The target was a peptidase A2 domain-containing protein from Bacteroidota, or possibly one domain of it.

Target sequence: MAKIPVELIELEHHNYHLLVQGKFEDGEKGYWIIDTGASKTVFDKKLEQYYTLVEPASDEEYQSAGISEGMVETGVGELQAMAFGKLKIKAQKVALINLEHVNEIYRKYRDVRICGLLGSDLLKKYQCVIDYKYETISFSRPRK

Starting nanobody, numbered sequentially rather than by an antibody scheme: EVQLVESGGGLVQAGGSLRLSCVASGINISNSIMAWYRQPPGNERDWVATIFGSAIFYADSVKGRFTVSRDNAKNTLYLQMNSLEPEDTATYYCWDHDFDIWGQGTLVTVSS

The two are predicted to dock like this:
């Protein structure tokens, strides 16, 4: 189990964001928005040094999987392993979205760089506990 | 066939309310960065609000009066506009940042 501080940031009247800092293998740090309302974890498409692109499925795979023609999906990358406190999050697939617009907005409030959004997929996998009283998040090793 | 379609605009008296909808097809907006912009007559587009996950950001001019929400099951973004003023008159557009796709817009006219 790893327990680390979250930063509670008020962007406007009663609109609070929870940020947690993670550390990449090269020692650089990035801020993540904790979002239990998002189904997928998202990573900044511009930070190409920390992920590899996942090749899109072939046309044959799309058709046999029943994927509708004309559906456009965000890119997918395999994010390198990273650390939240003492706990190492294994390499995993994440949605890739350009976060330039979000970071331009955040810069008005704090001098931080948002690298991604921790969605419920990762939060559940690592059995996270979000504690508003002590302003911490805990990560535990995945079940089974 | 990616498409964003705004609706819900119309004529309203100052102090009134309107709710705009932006229905997406061909993309899943649940984790996208989505935004509302407005273009007053004869002026450039102005940023109104942005949503990323559950994080929402508002322009100073609309704080406390406008509320953004998203219904992921309906793949729809909403803008609830309250306490409308004549200065809110504009064509309102929704935008998906990652795909750089705009809707056609819906006209809101606020009369004094």
């Amino acid at each position: 189990m790893a327990k680390i501080p979250v930063e509670l940031i008020e962007l406007e009247h009663h609109n609070y964001h929870l940020l947690v800092q993670g550390k990449f293998e090269d020692g650089e740090k990035g801020y993540w928005i904790i979002d239990t309302g998002a189904s997928k974890t998202v990573f900044d498409k511009k930070l190409e040094q920390y992920y590899t692109l996942v090749e899109p499925a072939s046309d044959e795979e799309y058709q046999s999987a029943g994927i509708s023609e004309g559906m456009v999906e965000t890119g997918v990358g395999e994010l390198q392993a990273m650390a939240f406190g003492k706990l190492k999050i294994k390499a995993q697939k994440v949605a890739l979205i350009n976060l330039e617009h979000v970071n331009e907005i955040y810069r008005k409030y704090r001098d931080v760089r948002i690298c991604g959004l921790l969605g419920s997929d990762l939060l559940k996998k690592y059995q996270c506990v979000i504690d508003y009283k002590y302003e911490t998040i805990s990560f535990s090793r995945p079940r089974k | 066939e990616v498409q964003l379609v705004e609706s819900g605009g119309g004529l309203v008296q100052a102090g009134g309310s309107l709710r705009l909808s932006c229905v997406a097809s061909g993309i899943n907006i649940s984790n996208s960065i989505m935004a509302w912009y407005r273009q007053p007559p004869g002026n450039e587009r102005d940023w109104v609000a942005t949503i990323f996950g559950s994080a929402i950001f508002y322009a100073d001019s609309v704080k406390g009066r406008f509320t953004v929400s998203r219904d992921n099951a309906k793949n729809t973004l909403y803008l609830q506009m309250n306490s409308l003023e004549p200065e809110d008159t504009a064509t309102y557009y929704c935008w998906d940042h990652d795909f750089d796709i705009w809707g056609q817009g819906t006209l809101v006219t606020v009369s004094s």

All structures and changes in binding described here were computed, not measured.

Round 1 made the substitution F52V in CDR2, and the variant's predicted binding underperformed that of the starting design. Binder Phe52 had rested on a hydrophobic patch formed by target Ile33, Val42, Leu99, Val102 and Leu117. The variant could not be placed reliably on the target, so its contacts were unknown, but valine was probably too small to cover this patch.

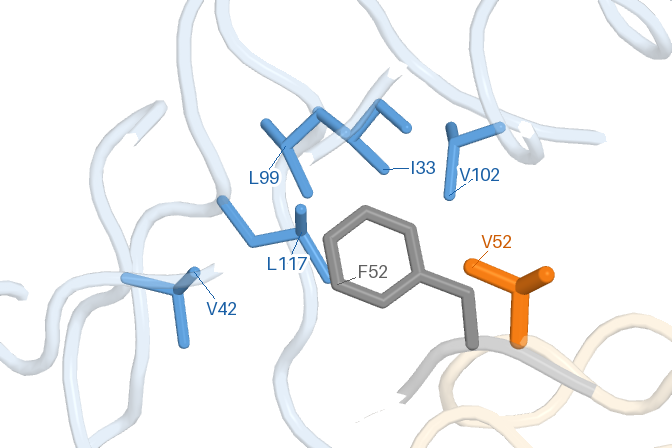
F52V with target Ile33, Val42, Leu99, Val102 and Leu117, showing the old side chain in gray, the new one in orange and the target's residues in blue. Each close-up shows one of several predicted models, with close polar atoms joined by dashes; the text counts only contacts that most of the models share.

In round 2, after T50V in CDR2, the binder was predicted to hold on to the target far more loosely than the running best, still the starting design. Binder Thr50 had hydrogen-bonded to target His101 and lain against both His101 and Ile105. Valine is similar in size but has no hydroxyl, which suggested that the hydrogen bond mattered, although there was no dependable model of the variant complex to confirm this.

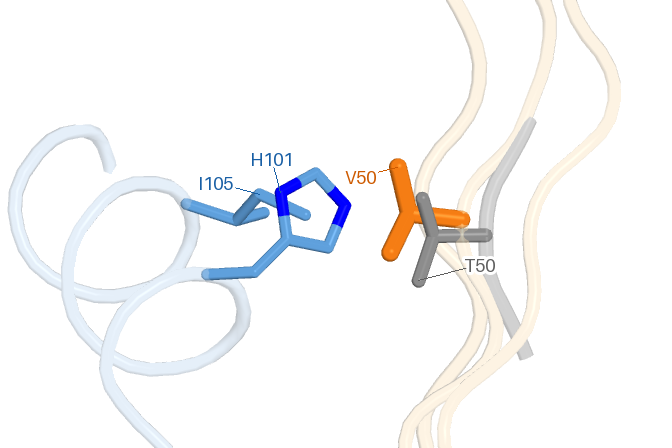
T50V, laid onto the earlier design's pose, with target His101 and Ile105.

Round 3 combined N31Y and I33Y in CDR1, and the variant's modelled grip on the target was much looser than before. Binder Asn31 had touched target Val42, while binder Ile33 had met target Ile97, Leu99 and Val102. The variant's position on the target was uncertain. The bulky tyrosines may have crowded the interface, but neither could be blamed individually.

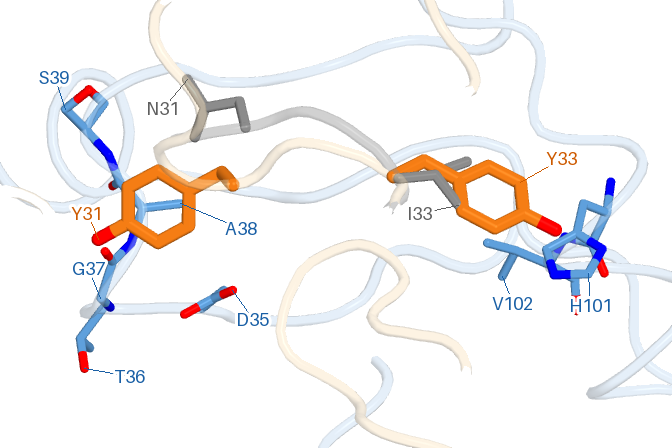
N31Y and I33Y, laid onto the earlier design's pose, with target Asp35 through Ser39, His101 and Val102.

In round 4, with S32F in CDR1, the binder was predicted to grip the target far better. Binder Ser32 had only grazed target Ile97, whereas Phe32 packed against Thr74 in a target loop. The ring probably buried surface that the small, polar serine had left uncovered. Elsewhere, framework Lys63 gained a hydrogen bond to target Tyr109, while binder Val2 and Ile27 stopped packing against target Val72 and binder Ala55 left target His17. The S32F variant became the running best.

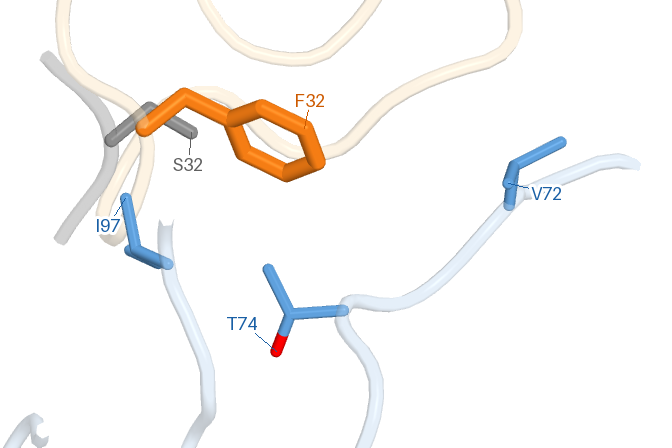
S32F with target Val72, Thr74 and Ile97.

Round 5 paired F52L with Y58K in CDR2, and against the running best the pair was predicted to leave the nanobody a poorer binder. Binder Leu52 still reached target Leu99, Val102 and Leu117, but not Ile33 or Val42. Binder Lys58 kept the tyrosine's contact with target Glu12 and added a salt bridge to it. Binder Asn31 also met target Lys40, and binder Phe57 met target Val102. Thinner coverage of the hydrophobic patch may have outweighed these gains, though this round alone could not separate the substitutions. Neither was kept.

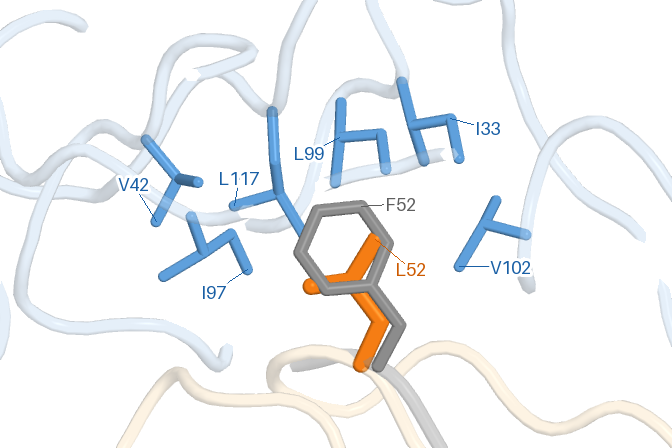
F52L with target Ile33, Val42, Ile97, Leu99, Val102 and Leu117.

In round 6, following F57Y and Y58N in CDR2, the binder was expected to bind the target much more weakly. Binder Phe57 had sat among target Leu11, His17, Ile105 and Tyr106, and Tyr57 retained all but His17. Binder Asn58 still touched target Glu12, as Tyr58 had. A hydroxyl in a largely nonpolar site, the loss of the ring at position 58, or both could have been responsible. The pair was discarded.

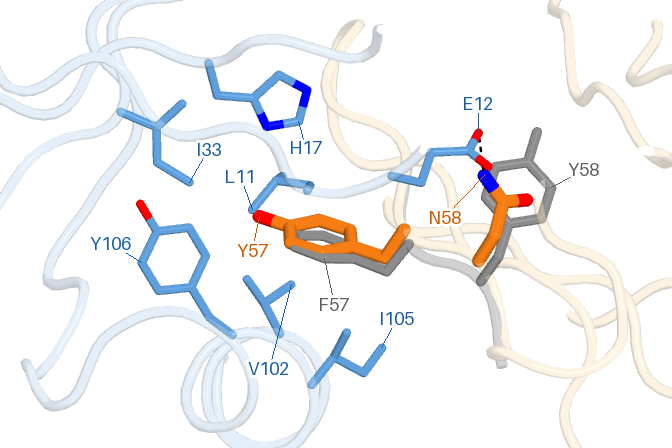
F57Y and Y58N with target Leu11, Glu12, His17, Ile105 and Tyr106.

Round 7 tested F57L, and the variant's computed grip on the target was looser than before. Binder Leu57 touched the same target residues as the phenylalanine, but presumably filled the space between them less fully. Farther away, target Val72 lost its backbone hydrogen bond with binder Gly26 and its contact with binder Phe99. Phe57 was retained.

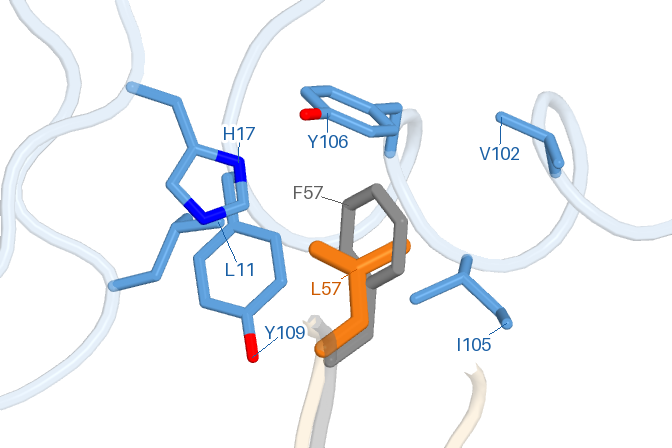
F57L with target Leu11, His17, Val102, Ile105, Tyr106 and Tyr109.

Round 8 introduced I33L in CDR1, and the variant's predicted binding roughly paralleled that of the running best. Binder Leu33 kept the isoleucine's contacts with target Ile97 and Val102 but not Leu99, and binder Val2 returned to target Val72. The position appeared to tolerate another aliphatic side chain of the same size. The running best was unchanged.

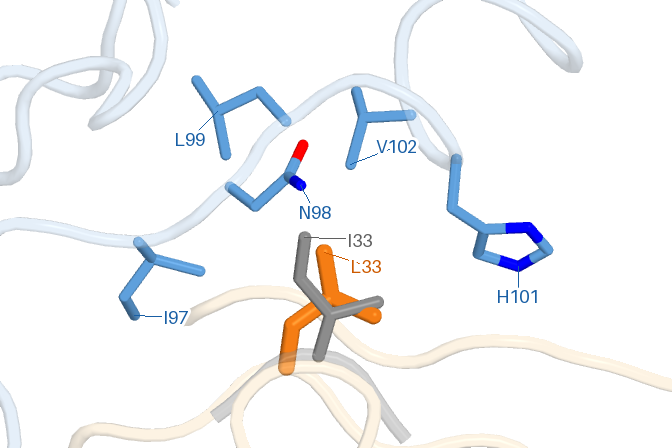
I33L with target Ile97, Asn98, Leu99, His101 and Val102.

In round 9, after G53N in CDR2, the binder was modelled as holding on to the target far more loosely than the running best. Binder Gly53 had only brushed target Asp35 and Leu117, while Asn53 lay against target Ala38 and Leu117. Binder Phe99 exchanged target Val72 for Glu73, binder Gly26 lost its hydrogen bond to Val72, and binder Ile33 parted from target Leu99. These changes hinted at an unfavorable shift in how the nanobody sat, and the substitution was dropped.

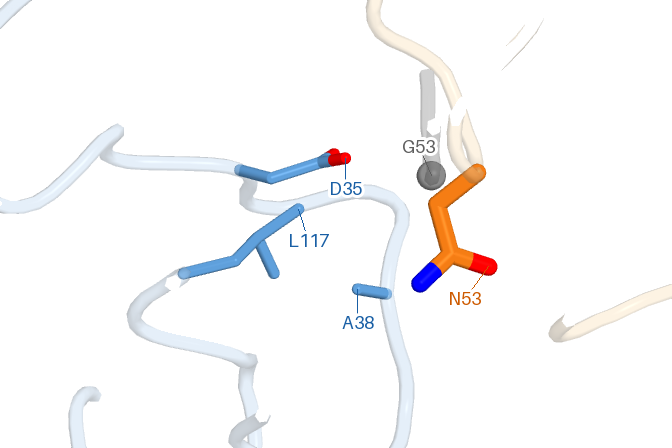
G53N with target Asp35, Ala38 and Leu117.

In round 10, with F52I, the binder was predicted to grip the target far worse. Of the patch that binder Phe52 had covered, Ile52 reached only target Leu117. Binder Ile33 also lost target Leu99, and binder Lys63 lost its hydrogen bond to target Tyr109. Hydrophobicity alone seemed insufficient, since isoleucine, like valine, branches near the backbone and lacks the reach of a ring.

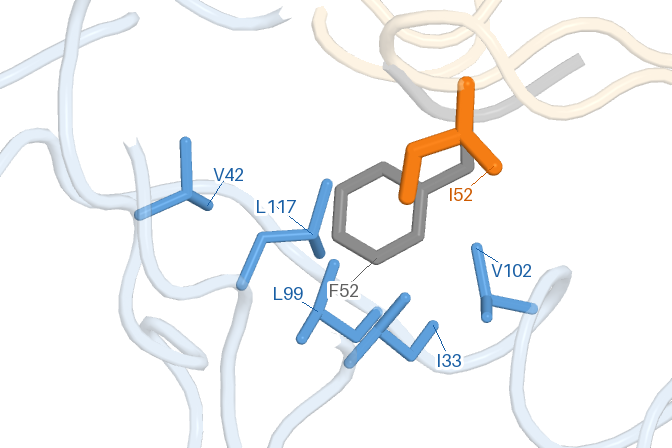
F52I with target Ile33, Val42, Leu99, Val102 and Leu117.

Round 11 tried F52M, which against the running best was predicted to leave the nanobody a much poorer binder. Binder Met52 touched target Val102 and Leu117 but gave up Ile33, Val42 and Leu99. Binder Ile33 again lost target Leu99, while binder Asp98 and Phe99 picked up target Thr74 and Glu73, respectively. A long, flexible side chain apparently could not replace the broad, rigid face of phenylalanine.

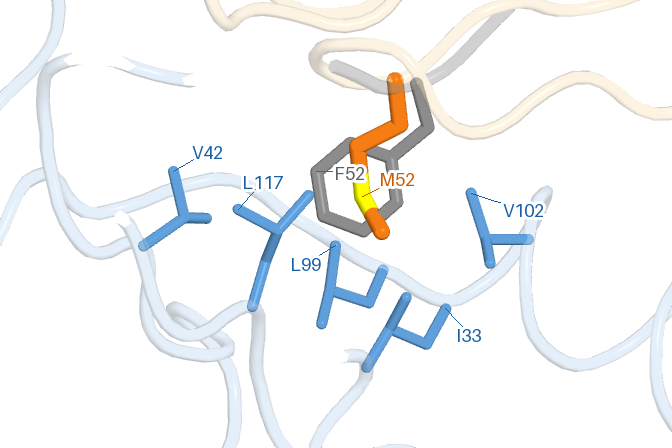
F52M with target Ile33, Val42, Leu99, Val102 and Leu117.

In round 12, following F52L alone, the binder was expected to bind the target much more weakly. Binder Leu52 reached only target Val102 and Leu117, binder Ile33 lost target Leu99 and Val102, and binder Gly26 lost its bond to target Val72. New contacts from binder Asn31, Trp47 and Asp98 to target Ser39, His101 and Thr74, respectively, did not compensate. The milder decline in round 5 suggested that Y58K had partly offset the leucine, perhaps through its salt bridge. Phe52 stayed in place.

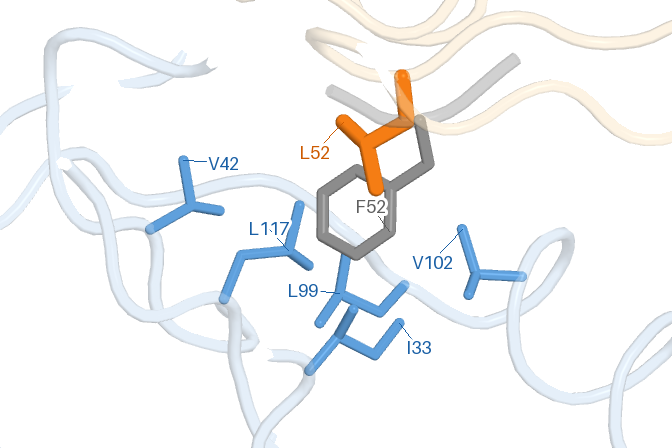
F52L with target Ile33, Val42, Leu99, Val102 and Leu117.

Round 13 introduced G53K, and the variant's predicted grip on the target was tighter than before. Binder Lys53 packed against target Ala38 and Leu117, where glycine had offered almost nothing, and binder Phe32 gained target Glu73. Asparagine had touched the same residues, so those contacts alone did not explain the gain. The flexible lysine may have fitted without disturbing the rest of the interface, as the losses of round 9 did not recur. G53K joined S32F in the running best.

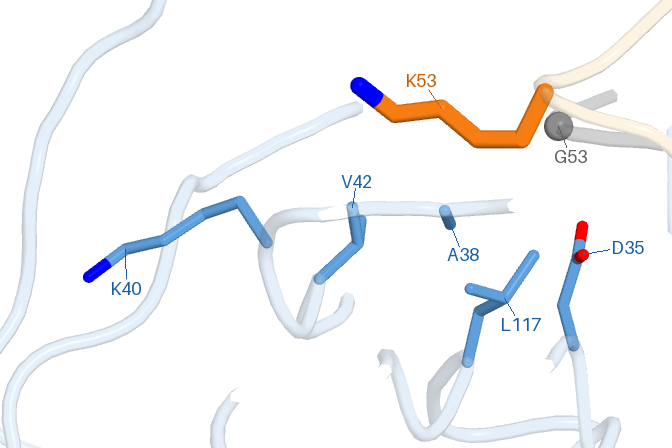
G53K with target Asp35, Ala38, Lys40, Val42 and Leu117.

In round 14, after I27R in CDR1, the binder was computed to hold on to the target far more loosely than the running best. Binder Ile27 had only skimmed target Met71 and Val72, and Arg27 found no consistent partner on the target. The losses lay elsewhere: binder Phe32 left target Ile97, and binder Asp98 lost its salt bridge to target Lys45 and its hydrogen bond to the backbone of target Asn98. Ile27, which was retained, may have supported the shape of the binding loops in a way that a charged side chain could not.

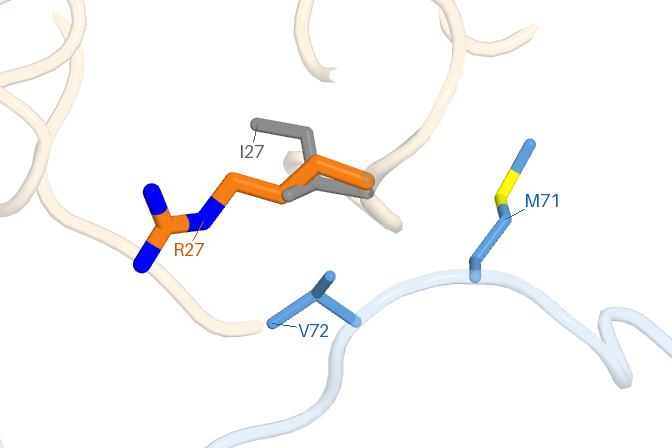
I27R with target Met71 and Val72.

In round 15, with H97N and D98E in CDR3, the binder was predicted to grip the target better. Binder His97 had hydrogen-bonded to and rested against target Asn98 and His101, whereas Asn97 kept only the bond to the Asn98 backbone. Binder Glu98, like the aspartate, formed a salt bridge with target Lys45 and bonded to the same backbone. The backbone of binder Ile56 gained a hydrogen bond to target His17, and binder Ile33 lost target Val102. These contacts did not clearly explain the gain, and neither substitution could be credited alone. Both were kept.

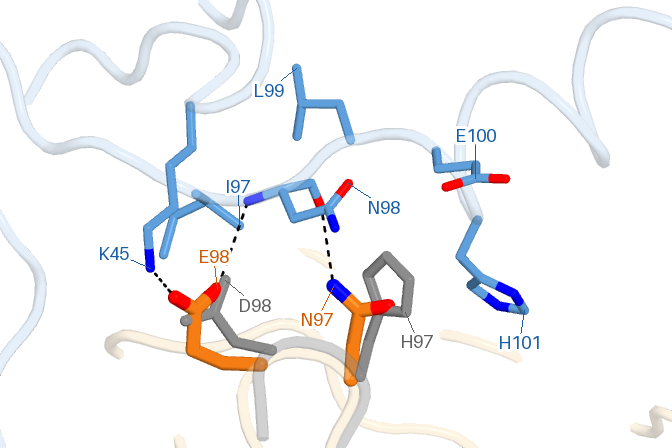
H97N and D98E with target Lys45 and Ile97 through His101.

The best design overall carried S32F, G53K, H97N and D98E. It was predicted to bind far better than the starting nanobody, and its interface was modelled with confidence.

Final sequence: EVQLVESGGGLVQAGGSLRLSCVASGINISNFIMAWYRQPPGNERDWVATIFKSAIFYADSVKGRFTVSRDNAKNTLYLQMNSLEPEDTATYYCWDNEFDIWGQGTLVTVSS

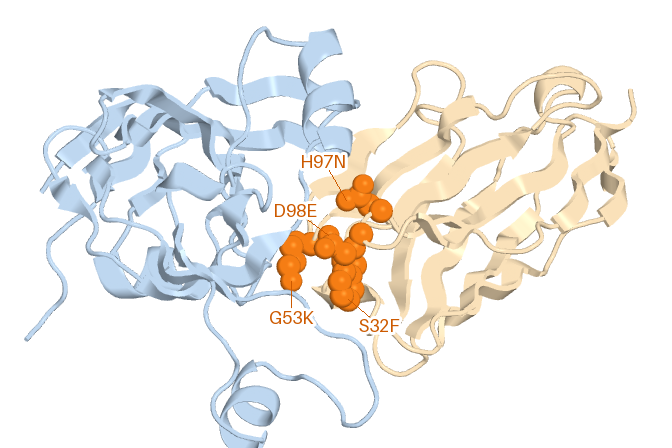
The whole final complex, with the target in pale blue, the binder in pale orange and the side chains that differ from the start as orange spheres.

Taken together, the predictions favored a binder that covered the target's nonpolar surface with phenylalanine rings: Phe52 on target Ile33, Val42, Leu99, Val102 and Leu117, Phe57 among target Leu11, His17, Ile105 and Tyr106, and Phe32 against target Glu73 and Thr74. Around these, they favored the hydroxyl of binder Thr50 for target His101, isoleucine or leucine at binder position 33, and lysine at 53. In CDR3 they preferred Asn97 and Glu98 as a pair, bonding to the backbone of target Asn98 and offering a negative charge to target Lys45. Lysine at binder position 58, opposite target Glu12, showed promise but was never tested alongside Phe52. The predictions disfavored valine, isoleucine, leucine or methionine at binder position 52, leucine at 57, valine at 50, asparagine at 53 and arginine at 27, as well as N31Y with I33Y and F57Y with Y58N.